Mutational analysis of an antibody Fv designed against a lactococcin 972 family bacteriocin

The starting design is a 232-residue antibody Fv that sits against the strands and adjoining loops of a lactococcin 972 family bacteriocin from Mycetocola. All structures and binding outcomes described here are predicted, not measured. Residues of the heavy chain (HC) and light chain (LC) are numbered sequentially, not by an antibody convention.

Target, possibly one domain of the protein: MQYPAEGGFWQYGFKNAAIRSYYTVNRVHGSTVVLNGSETVRSVDTAPQKKSVAEKPALNYWGNDDAYYYRVL

Starting design: VH: EVKLEESGAELVRPGASVTLSCAASGYFLFYGSIHWVKQPPVGGLEWIGTLDASSGKTAYNQNFKGRATLTADKSSSTAYMELRSLTSEDSAVYYCTRGVVLYFPHSSTITLDYWGQGTSVTVSS VL: DIQMTQSPSSLSASLGGKVTITCQSSQDISNNLGWYQHKPGKGPRLLIHYASLREPDIPSRFSGSGSGRDYSFSISNLEPEDTATYYCLQLRKLPLTFGAGTKLELK

Predicted complex (target, then binder):
Amino acid sequence: MQYPAEGGFWQYGFKNAAIRSYYTVNRVHGSTVVLNGSETVRSVDTAPQKKSVAEKPALNYWGNDDAYYYRVL
Amino acid sequence: EVKLEESGAELVRPGASVTLSCAASGYFLFYGSIHWVKQPPVGGLEWIGTLDASSGKTAYNQNFKGRATLTADKSSSTAYMELRSLTSEDSAVYYCTRGVVLYFPHSSTITLDYWGQGTSVTVSS
Amino acid sequence: DIQMTQSPSSLSASLGGKVTITCQSSQDISNNLGWYQHKPGKGPRLLIHYASLREPDIPSRFSGSGSGRDYSFSISNLEPEDTATYYCLQLRKLPLTFGAGTKLELK
């Protein structure tokens, strides 16, 4: 979990057979995961104080070249 | 869905000014930045400038500094570009586009993710 | 200003084939690079950002790679709708600068 300078808190990584990016902040925001540089799941723009959710099932955690990021609007 | 709807085609005389509009829907314009890009009839794309609508900060390509002014209206969620002292070299299609900062664990980047359909400006004597 | 050298300026290719377009920046841009598809009468479409990360709903046959000053963009399994002009854009420093573009035509 990180506490971004933009505010709120951000959780990201591989857990329970999925890559995940969850962000909560008091601004309109979103979060995204990319599996192996190619398969992107981007959350909808999410209202302040609600958790944005991006998840992608991942079958092989130890070989993945994954990316995680968030946006604040 | 995020949309940027640009104003209609303009036919103007040399030396005049034009103001182009870019109406944002599906998000509030003051969340992020607006960039403007020129596409002349021949040649590639040229960045004009940016407005961070929340702070009011602007930056301009030196080729347009002094002739271009970027503004926004919060209540209508609309960005504007005024281009002054027009010449035939300003005949082009002008795009607005949304800038968003993406934050990674140890870095950040800017993207221009949604674009308007473009506004054609023709400057003729 | 960062100069972007995009090549080739035009390509003609067969359906089902593969093409590769390159952009070289005059200084390190640290993956701050987007690839755009542009068709007449429409705004540019973002395909790939941060050099290699595909936008949602962009087919996997579009790919990007590179680092530092040297970047590549490829389209495999070419389809008729891939006829367009493609641009790279560096977003490392202002002014933002585009490559000169690559016009792709399918035979």

CDR-H3 supplies much of the interface. HC Y103 forms a backbone-to-backbone hydrogen bond with target Y70 and rests against target E6 and Y70. HC L102 and F104 lie against target Y69, and HC P105 against target W10 and Y12. HC V100 meets target R71 and L73, while HC Y31 in CDR-H1 meets target V28 and L73. Framework residue LC H49 hydrogen-bonds to target Y69. In CDR-L2, LC L53, R54 and P56 cover target V34, A67, S38, T40 and R42, and LC E55 forms a salt bridge with target R42.

With HC Y27L, R98I and P105D, the predicted affinity for the target falls sharply. In the parent sequence, meaning the best design so far, HC Y27 grazes target D45, HC R98 grazes target D45 and L73, and HC P105 lies against target W10 and Y12. The variant cannot be placed reliably, so its contacts are unknown. A carboxylate may suit that aromatic surface poorly, but no single mutation can be blamed.

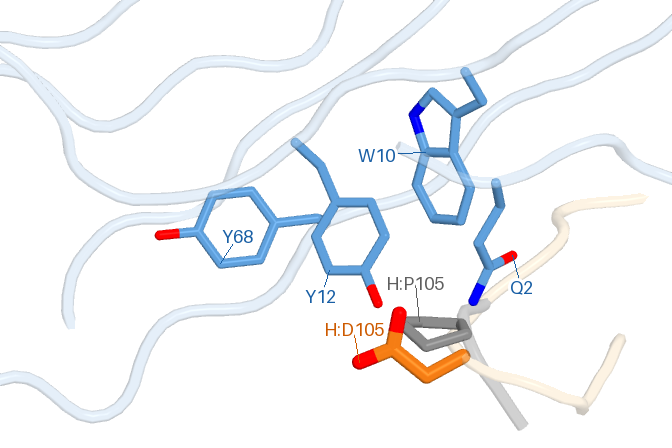
HC P105D near target Q2, W10, Y12 and Y68, overlaid on the earlier design's pose, with the old side chain gray, the new one orange and target residues blue. Dashes in these pictures mark polar contacts in a single prediction; the discussion ignores those that don't recur across predictions.

With HC S54Y, the binder is predicted to grip the target about as well as before. Neither serine nor tyrosine makes a stable target contact from this CDR-H2 position, which probably explains why the added ring brings no benefit. The parent sequence is retained.

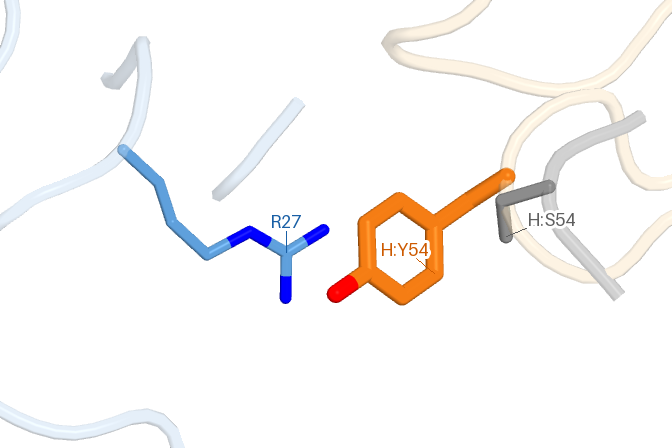
HC S54Y, shown with target R27.

After LC S52G, predicted binding is reduced. The serine only brushes target G37, and the glycine variant has no dependable placement. So light a contact hardly explains the loss, although glycine may loosen CDR-L2 just ahead of its contacting residues.

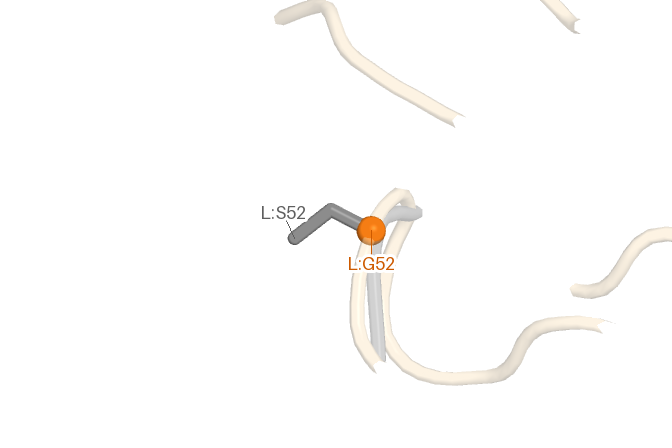
LC S52G, with no target residue near enough to be drawn.

Once LC R54L is made, the binder is expected to grip the target far more tightly than the parent sequence does. The arginine hydrogen-bonds to the backbone of target S38. Leucine gives up that bond but keeps the packing against S38 and the backbone hydrogen bond to target T40, and its main chain now also bonds to that of target G37. A shorter, uncharged side chain may let CDR-L2 settle better along the target backbone. This variant becomes the parent sequence.

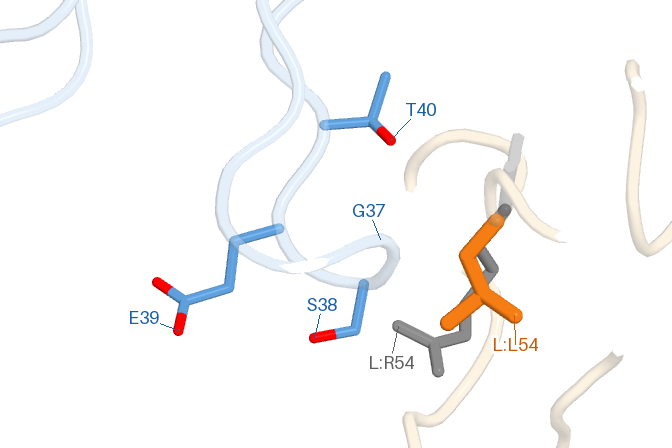
LC R54L beside target G37, S38, E39 and T40.

With LC L53Y, the computed affinity drops steeply. Leucine lies against target V34 and A67, a patch of small nonpolar side chains. Tyrosine keeps both contacts and also reaches target G37 and Y69, so lost contact is not the explanation. The larger ring may instead crowd a site that leucine already fills.

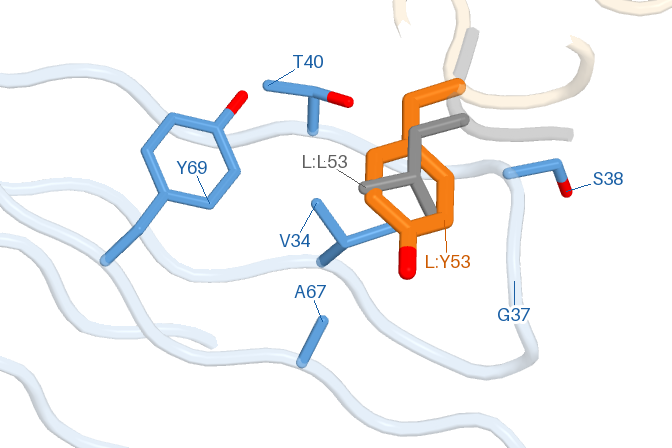
LC L53Y among target V34, G37, S38, T40, A67 and Y69.

With HC S55N, the modelled grip on the target is about the same. This CDR-H2 position has no persistent target contact with either small polar residue, consistent with a neutral exchange. The mutation is not kept.

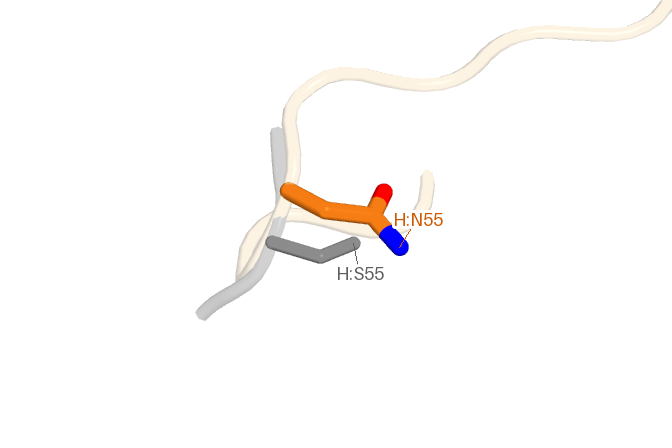
HC S55N, with no target residue within drawing range.

After HC F104S, predicted binding is greatly reduced. Phenylalanine lies against target Y69, whereas the serine variant cannot be docked with confidence. Serine offers little nonpolar surface, so the likely cause is lost aromatic packing where the two binder chains converge on the target.

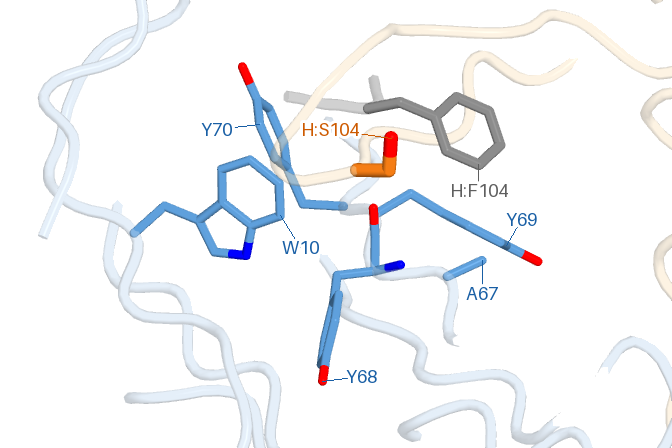
HC F104S overlaid on the earlier design's pose, with target W10, A67, Y68, Y69 and Y70.

Once HC Y31W, HC P105L and LC P56E are made, the binder is expected to hold the target far more loosely than the parent sequence does. The mutations alter separate contact sites: HC Y31 at target V28 and L73, HC P105 at target W10 and Y12, and LC P56 at target T40 and R42. No reliable pose emerges. Replacing two prolines may relax loop shapes that the interface needs, but the individual effects cannot be separated.

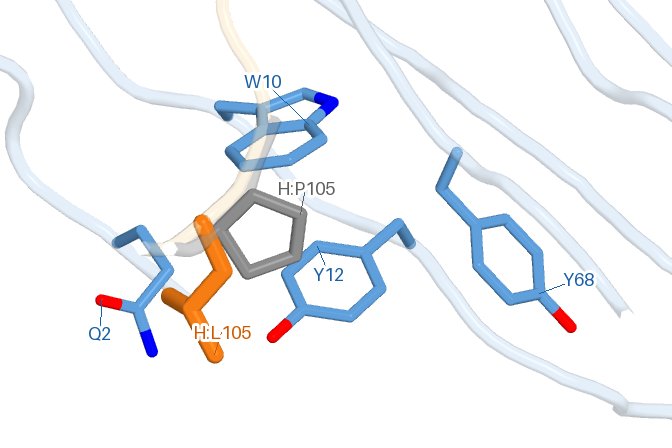
HC P105L near target Q2, W10, Y12 and Y68.

With HC D52N, the predicted affinity rises. Neither residue makes a stable target contact from this CDR-H2 position, so the contacts do not explain the gain. Asparagine removes a negative charge with little change in shape, which could affect loop conformation or longer-range electrostatics. The mutation joins LC R54L in the parent sequence.

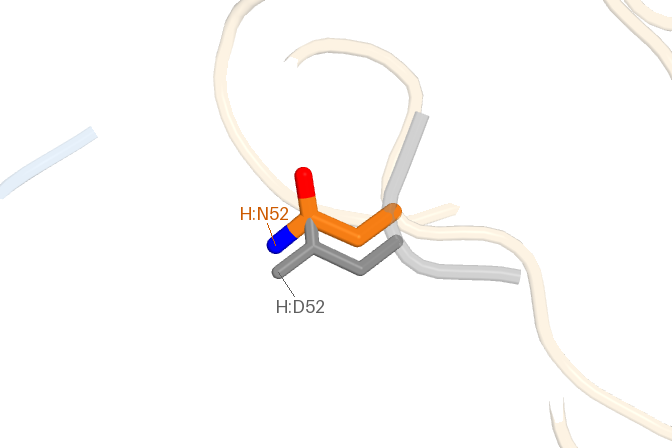
HC D52N, with no target residue close enough to appear.

With HC L29A, HC S54Y and LC L91D, the binder is predicted to grip the target better. None of these positions contacts the target consistently, before or after. However, HC F28 now lies against target V28, D45 and A47. Shortening the adjacent residue, HC L29, might let CDR-H1 rearrange, and HC S54Y alone is neutral in the starting design, but the gain can be assigned only to the set. All three mutations are carried forward.

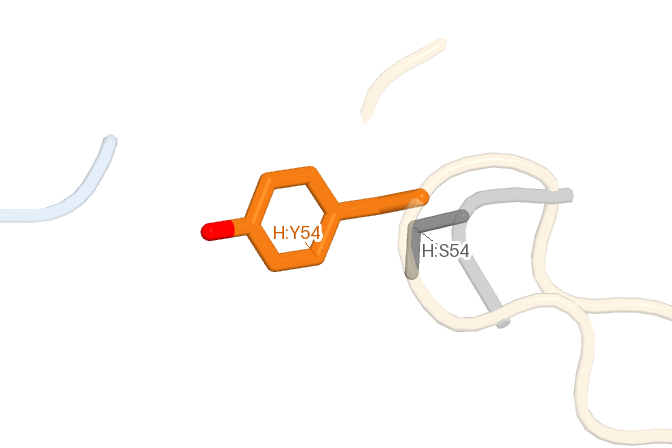
HC S54Y, with no target residue near enough to be shown.

After LC H49F, computed binding is much weaker. Histidine both touches target Y69 and hydrogen-bonds to it. Phenylalanine preserves the packing, but its ring has no polar atom to keep the bond. This suggests that the hydrogen bond matters, even though it comes from the framework.

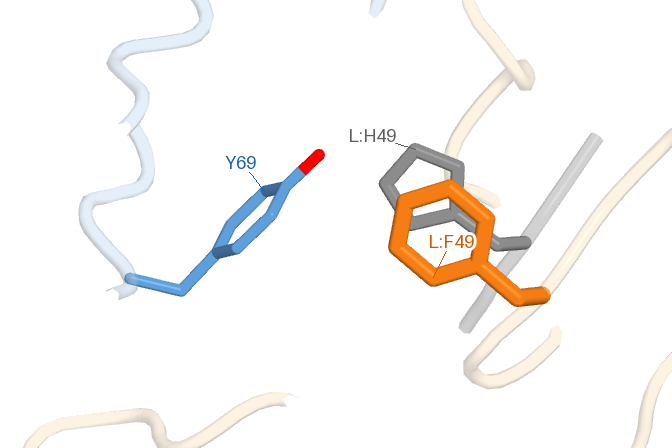
LC H49F beside target Y69.

Once HC F104W is made, the binder is expected to grip far more loosely than the parent sequence does. Tryptophan still meets target Y69, and HC L102 gains contact with target R71, but HC P105 loses its packing against target Y12. The larger ring appears to shift CDR-H3. Together with the serine variant, this points to a site sized for phenylalanine.

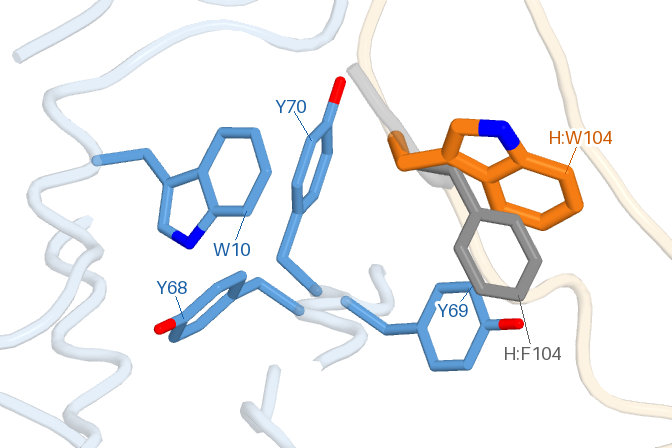
HC F104W with target W10, Y68, Y69 and Y70.

With HC P105L, LC L53Y and LC P56I, the predicted affinity falls. HC L105 only skims target Q2, W10 and Y12, whereas proline sits against both aromatic residues. LC Y53 retains target V34 and A67 and adds target G37 and D65, hydrogen-bonding to the latter. LC I56, like proline, covers target T40 and R42. However, the salt bridge from LC E55 to target R42 is lost, and HC R98 now lies near R42, bringing positive charges together. These changes may outweigh the new hydrogen bond, though each mutation's share is unresolved.

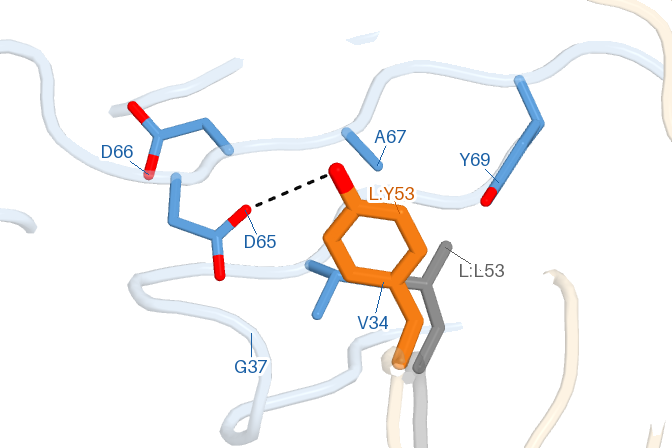
LC L53Y among target V34, G37, D65, D66, A67 and Y69.

With HC F28L, the modelled grip is about unchanged. Leucine keeps the contacts with target V28 and D45 and exchanges target A47 for T46. This loop surface seems to accept either hydrophobic side chain, and the parent sequence keeps phenylalanine.

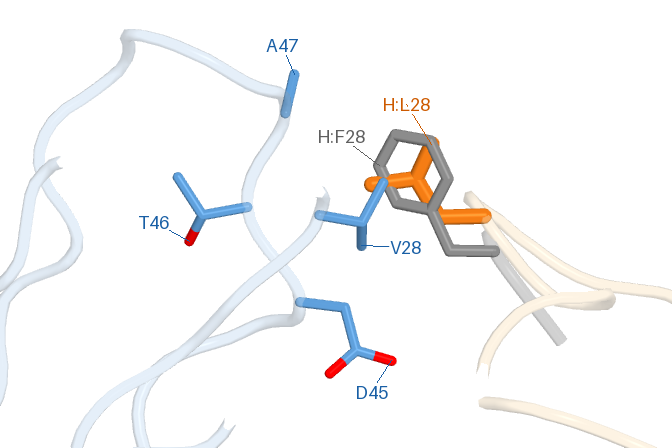
HC F28L beside target V28, D45, T46 and A47.

After LC P56G, predicted binding is sharply reduced. Proline rests against target T40 and R42, while glycine only grazes T40. Again LC E55 loses its salt bridge, and HC R98 lies close to target R42. The same changes accompany isoleucine, which preserves the packing, so proline's rigid ring may be what positions the neighbouring glutamate.

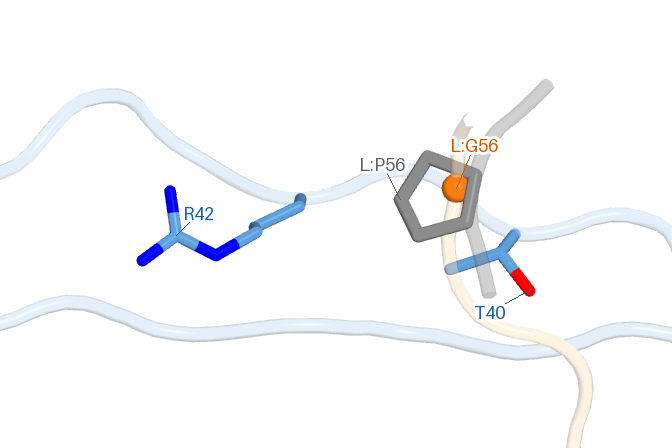
LC P56G beside target T40 and R42.

The best design overall carries HC L29A, D52N and S54Y with LC R54L and L91D, and is predicted to bind far better than the starting design. Its confidently modelled interface keeps the original core and adds the HC F28 packing, the backbone bond from LC L54 to target G37, and a salt bridge between HC R98 and target D45.

Final design: VH: EVKLEESGAELVRPGASVTLSCAASGYFAFYGSIHWVKQPPVGGLEWIGTLNAYSGKTAYNQNFKGRATLTADKSSSTAYMELRSLTSEDSAVYYCTRGVVLYFPHSSTITLDYWGQGTSVTVSS VL: DIQMTQSPSSLSASLGGKVTITCQSSQDISNNLGWYQHKPGKGPRLLIHYASLLEPDIPSRFSGSGSGRDYSFSISNLEPEDTATYYCLQDRKLPLTFGAGTKLELK

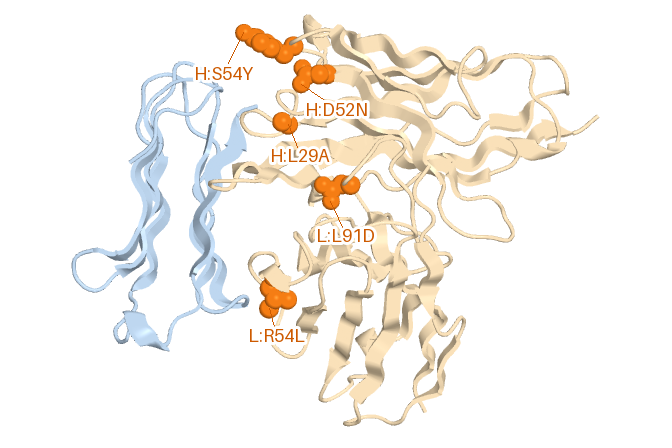
The final complex, with the target pale blue, the binder pale orange and side chains that differ from the starting design as orange spheres.

The predictions favor a binder that surrounds target Y69 with nonpolar side chains at HC L102 and F104 and a hydrogen-bonding ring at LC H49. Backbone hydrogen bonds anchor HC Y103 to target Y70, and LC position 54, where leucine outperforms arginine, to target G37 and T40. A moderate aliphatic side chain, LC L53, suits target V34 and A67. Proline is favored at LC 56, beside the glutamate that pairs with target R42, and possibly at HC 105 against target W10 and Y12, although that position is changed only in combinations. HC Y31, R98, V100 and either phenylalanine or leucine at HC 28 extend the interface toward the target's loops. The predictions argue against a much smaller or larger residue at HC 104, tyrosine at LC 53, a purely nonpolar ring at LC 49, glycine at LC 52 or 56, and changes that leave target R42 without its acidic partner.